# Design review: an antibody Fv against a Pezizomycotina inhibitor I9 domain-containing protein

The starting design is an antibody Fv that lies across helices, loops and a strand of an inhibitor I9 domain-containing protein from Pezizomycotina. All structures and binding effects here are computed rather than measured, and may be mistaken.

Target: MPTYIVTCKDDASPEQVESAKQHAKDQGGKITHEYSLIKGFAVEYPNDAVQTLESHEHIQTVEADQEVRTQ

Starting design: VH: QVQLVQSGAEVKKPGASVKVSCKASGYTFDLKNINWMRQAPGQGLEWMGWIGRNIRMSKYADKFQGRVTFTLDTSISTAYMELSRLRSDDTAVYYCARLVYSDGSLISYWGQGTLVTVSS VL: DVVMTQSPLSLPVTLGQPASISCRSSQSVLNPYGTNYLHWYLQKPGQSPQLLIYKASNRASGVPDRFSGSGSGTDFTLKISRVEAEDVGVYYCMQDFGGLITFGQGTKLEIK

Binder residues carry H: (heavy chain) or L: (light chain), and target residues have no prefix. Numbering is sequential along each chain.

CDR-H1 and CDR-H2 gather around V50, Q51 and E54 on one helix and reach the strand at Q60 and V62. CDR-H3 follows S55, E57 and H58. The light chain meets another helix at K25, D26 and Q27.

## Step 1: H:N54T

H:N54, in CDR-H2, hydrogen-bonds to the Q60 backbone and, through its own backbone, to E54. The predicted effect of H:N54T is strongly favorable for binding.

Threonine trades the Q60 bond for side-chain bonds to E54 and the V62 backbone, and rests against T61. Neighboring H:I55 gains a backbone bond with V62. A closer fit to the strand probably helps. The edit enters the baseline, the best design so far.

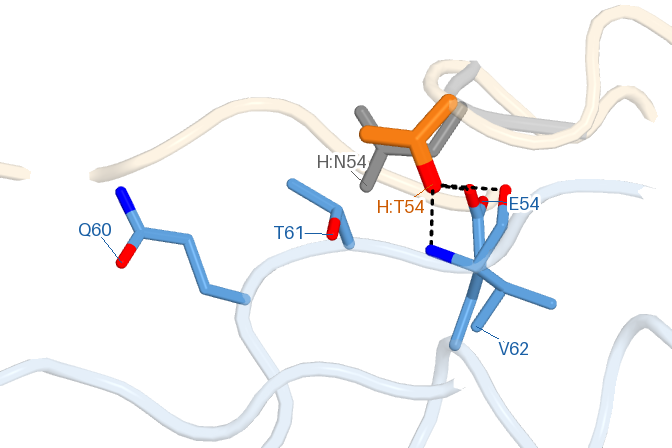
H:N54T beside E54, Q60, T61 and V62, with the old side chain gray, the new one orange and target residues blue. In every panel, a dashed line is a polar contact in that particular model; a bond that most other predictions lack is treated as absent in the text.

## Step 2: H:T54L

H:T54L replaces the threonine that bonds to E54 and V62 and touches T61. The variant is predicted to be a better binder than the baseline.

Leucine keeps the backbone bond to E54 and lies against E54, I59, Q60, T61 and V62. Broad nonpolar contact appears to outweigh the hydroxyl's bonds. Nearby, H:D30 gains a salt bridge with K9, and H:K32 and H:N33 gain bonds to E54, while H:N33 and H:N35 release Q51. H:L54 is carried forward.

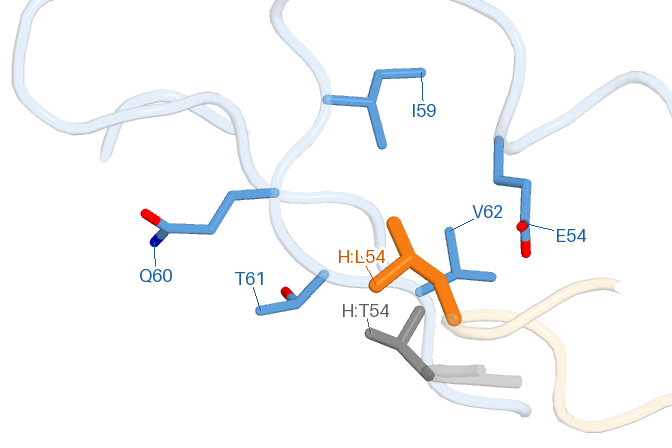
H:T54L with E54, I59, Q60, T61 and V62.

## Step 3: H:G52A

H:G52A adds a methyl group to a CDR-H2 glycine that only grazes E54. As far as predicted binding goes, the edit is highly detrimental.

Alanine contacts Q51 and E54, but H:L54 loses I59 and the K9 salt bridge opens. The methyl may push the loop out of its seat, or the backbone may need glycine's flexibility. Glycine stays.

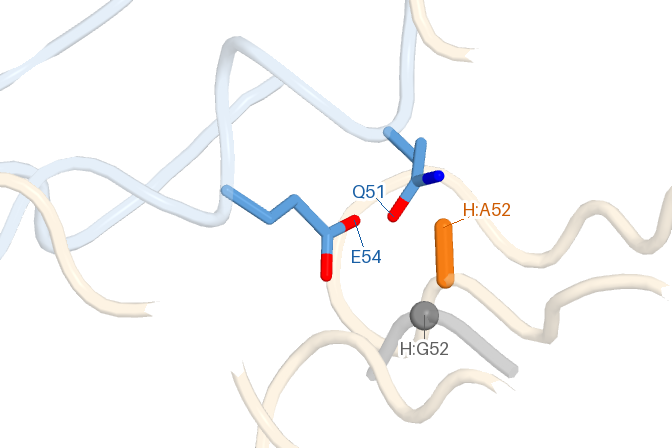
H:G52A with Q51 and E54.

## Step 4: H:D103P

In the baseline, H:D103 of CDR-H3 hydrogen-bonds to helical S19 through both backbone and side chain. The H:D103P form is expected to grip the target far less tightly.

Proline touches Q16 and S19 but bonds to neither. It lacks both a backbone NH and a polar side chain, which likely accounts for the loss. Aspartate stays.

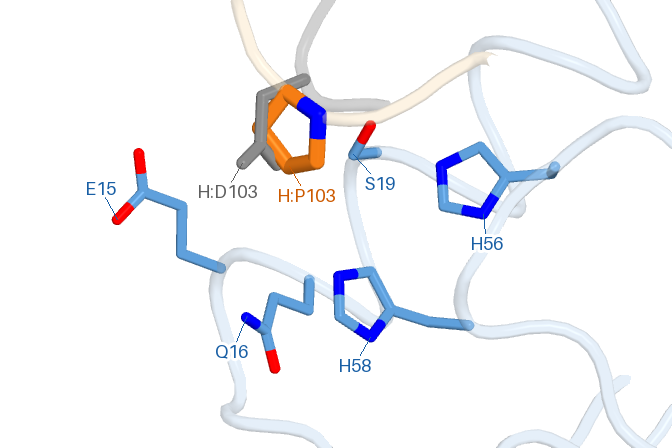
H:D103P with E15, Q16, S19, H56 and H58.

## Step 5: L:Y33L

L:Y33, in CDR-L1, lies against K25 and D26. With L:Y33L, the modelled complex seems much more loosely bound.

Leucine retains only K25. Hydrophobicity alone appears insufficient, and tyrosine's long, flat side chain may be needed to span both residues. The edit is dropped.

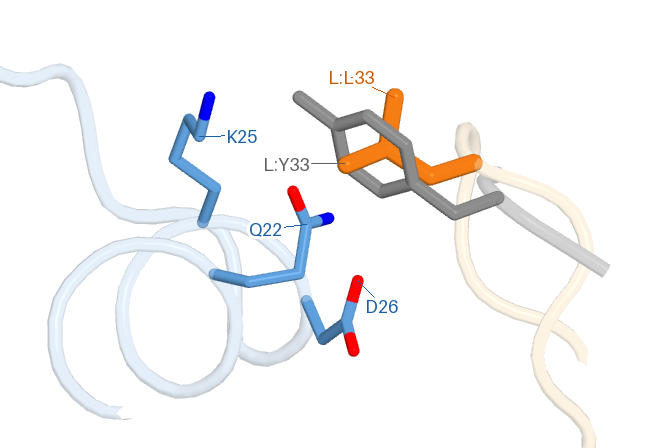
L:Y33L with Q22, K25 and D26.

## Step 6: H:I55V

H:I55V shortens a CDR-H2 residue that contacts V50 and V62 and bonds to E54 through its backbone. The predicted effect is roughly neutral for binding.

Valine keeps all these contacts, suggesting that a smaller branched hydrophobe suffices. The H:D30 bridge to K9 and the L:G98 bond to Q51 disappear, so neither looks essential. With no clear gain, isoleucine stays.

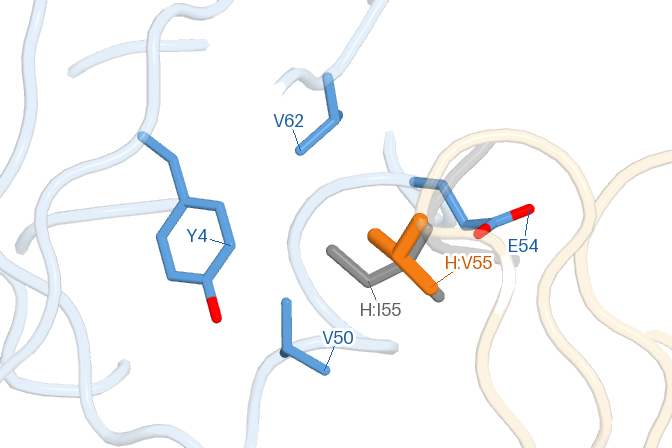
H:I55V with Y4, V50, E54 and V62.

## Step 7: L:Y33H

L:Y33H puts a smaller, more polar ring in place of the tyrosine covering K25 and D26. This variant is predicted to be a far worse binder than the baseline.

Histidine merely brushes Q22 and D26. Together with leucine, it suggests that this helix surface rewards tyrosine's size and reach. Tyrosine is retained.

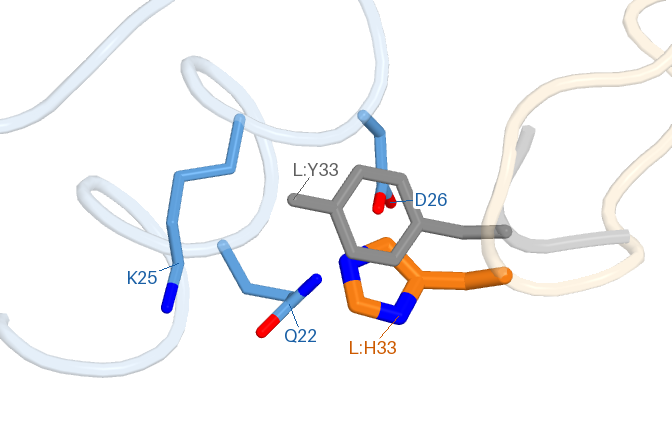
L:Y33H with Q22, K25 and D26.

## Step 8: H:I55H

H:I55H places a polar ring where isoleucine meets V50 and V62. For computed binding, it is severely detrimental.

Histidine holds V50 and the backbone bond to E54 but loses V62. H:L54 also leaves I59, and H:R56 loses a salt bridge with E63. The target's valines probably prefer a compact aliphatic partner such as isoleucine or valine. The baseline stands.

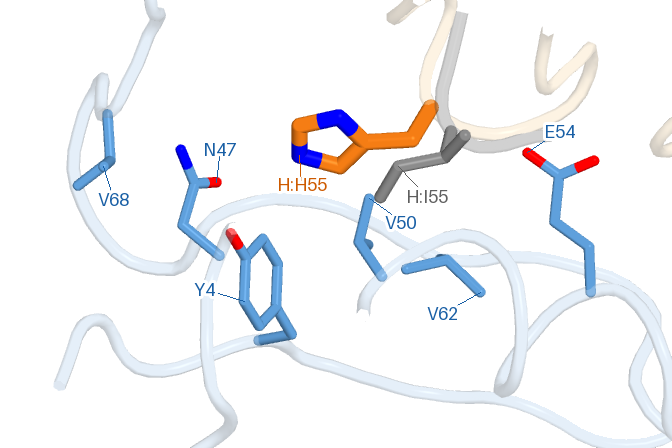
H:I55H with Y4, V50, E54 and V62 among the surrounding residues.

## Step 9: H:S102Y

H:S102, in CDR-H3, sits against loop residue E57 and hydrogen-bonds to it. The H:S102Y form is predicted to hold the target much less tightly.

Tyrosine still touches E57, but the bond is gone, as is the neighboring H:D103 backbone bond to S19. The ring likely carries its hydroxyl too far out and disturbs the loop. Serine stays.

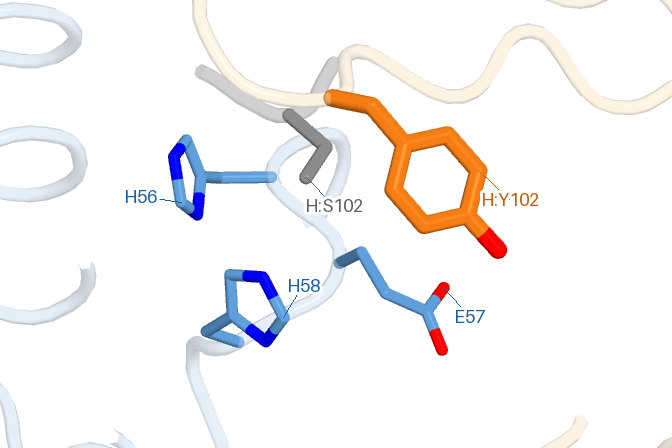
H:S102Y with H56, E57 and H58.

## Step 10: H:D103H

H:D103H exchanges the aspartate bonded to S19 for a bulkier, largely neutral ring. With this edit, the computed complex seems far more loosely bound.

Histidine keeps the backbone bond and touches E15 and Q16, but loses the side-chain bond to S19. Proline loses it too, pointing to a role for the carboxylate as an acceptor. Aspartate is retained.

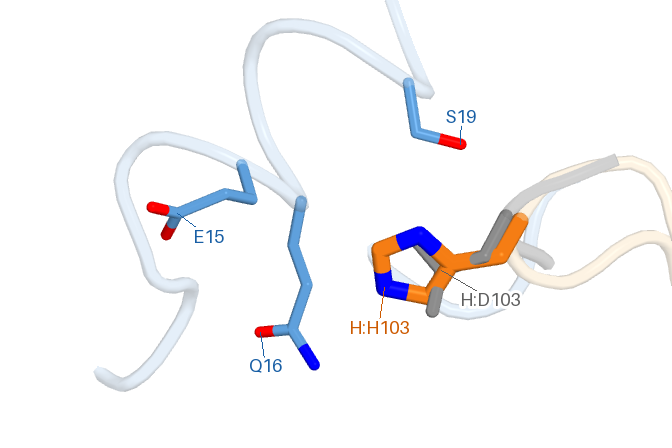
H:D103H with E15, Q16 and S19.

## Step 11: H:G104H

H:G104H adds a side chain to a CDR-H3 glycine in faint contact with S19. The predicted effect is unfavorable for binding.

Histidine finds no lasting partner, while H:L54 loses I59 and H:I55 loses its backbone bond to E54. The added bulk may shift how the Fv sits. The edit is not kept.

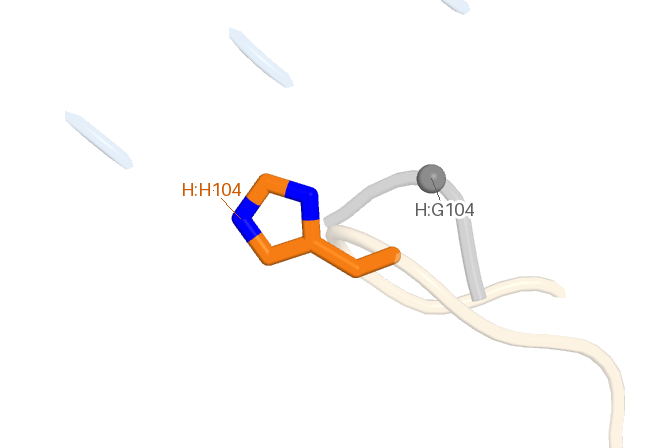
H:G104H, with no target residue near enough to be drawn.

## Step 12: H:K59E

H:K59E reverses a charge in CDR-H2. The lysine pairs with D48 in the starting design but has no persistent target contact in the baseline. The variant is expected to be a much worse binder.

Glutamate finds no partner either, and the salt bridges to K9 and E63 are lost elsewhere. Direct contacts do not explain the result, though repulsion from D48 is plausible. Lysine stays.

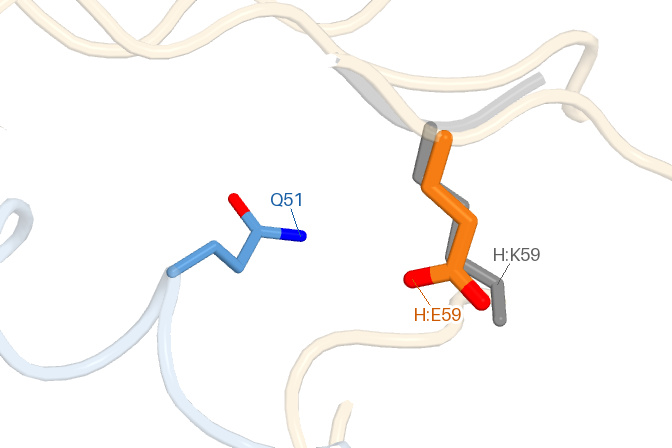
H:K59E with Q51.

## Step 13: H:L99S

H:L99S puts a small polar residue in place of a CDR-H3 leucine that just skims S55. As far as modelled binding goes, it is strongly detrimental.

The variant cannot be placed reliably on the target, so its contacts are unknown. Leucine may support the loop from within, but that is conjecture. The baseline is unchanged.

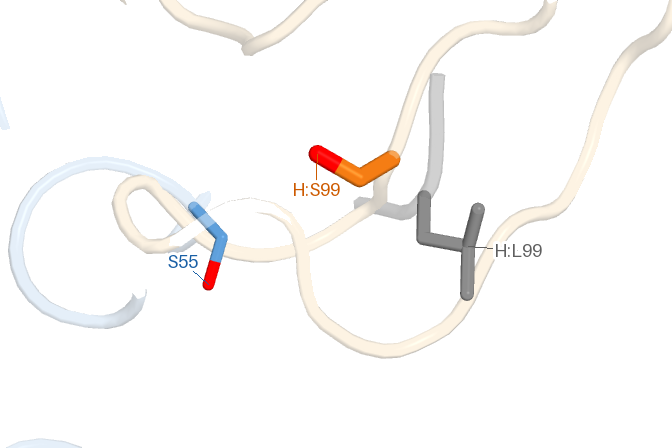
H:L99S near S55, with the variant laid onto the earlier design's pose.

## Step 14: H:N33R

H:N33, in CDR-H1, nestles against E54 and S55, with a backbone bond to E54. The H:N33R form is predicted to grip far less tightly.

Arginine adds bonds to Q51 but leaves S55. H:K32 loses its bond to the E54 backbone and approaches the like-charged K9, while H:L54 loses I59 and H:R56 loses E63. The long side chain probably displaces its neighbors. Asparagine stays.

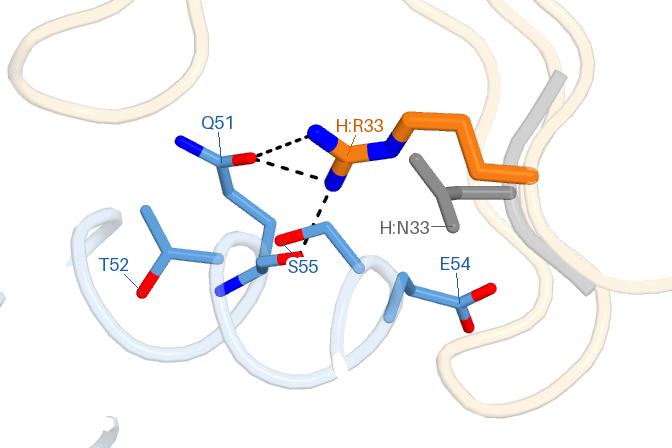
H:N33R with Q51, T52, E54 and S55.

## Step 15: L:Y37Q

L:Y37, in CDR-L1, rests against Q27. With L:Y37Q, the predicted complex seems much more loosely bound.

Glutamine hardly reaches D26 and Q27, and both L:F97 and L:G98 lose their hold on Q27. The ring may help seat that residue against the light chain. The edit is dropped.

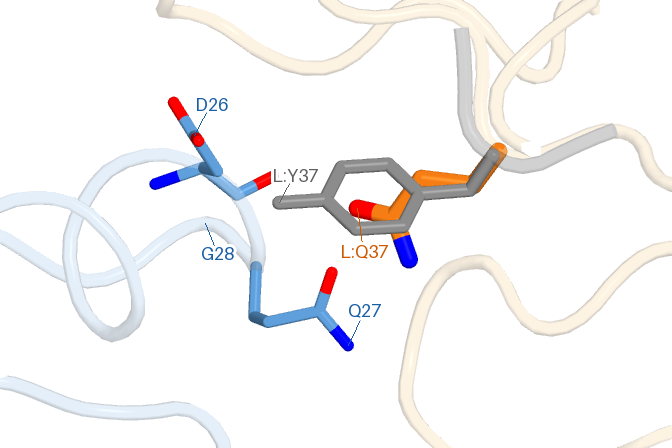
L:Y37Q near D26, Q27 and G28, with the old binder laid onto the new pose.

## The best design and what the target favors

The best design is the step 2 variant. It differs from the start only by H:N54L and is predicted to bind far better, with a confidently modelled interface.

Final design: VH: QVQLVQSGAEVKKPGASVKVSCKASGYTFDLKNINWMRQAPGQGLEWMGWIGRLIRMSKYADKFQGRVTFTLDTSISTAYMELSRLRSDDTAVYYCARLVYSDGSLISYWGQGTLVTVSS VL: DVVMTQSPLSLPVTLGQPASISCRSSQSVLNPYGTNYLHWYLQKPGQSPQLLIYKASNRASGVPDRFSGSGSGTDFTLKISRVEAEDVGVYYCMQDFGGLITFGQGTKLEIK

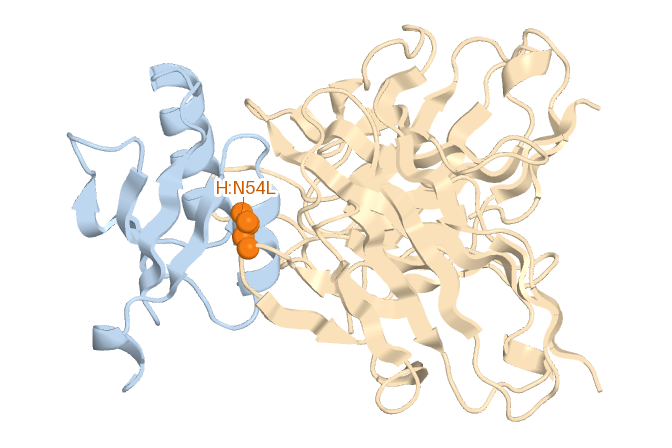
The whole final complex, with the target pale blue, the binder pale orange and the H:N54L side chain as orange spheres.

The predictions favor aliphatic side chains where the target's helix meets its strand: leucine at H:54 against E54 and I59 through V62, and isoleucine or valine at H:55 against V50 and V62. They favor short polar residues at H:N33 beside E54 and S55, H:S102 at E57, and H:D103 at S19. Along K25 to Q27, they prefer tyrosine at L:33 and L:37.

They also favor keeping H:G52, H:G104, H:L99 and H:K59, although these make little or no target contact. The edits to avoid add bulk at the glycines or short polar residues, shrink the tyrosines, make H:55 or H:99 polar, or put an acid at H:59.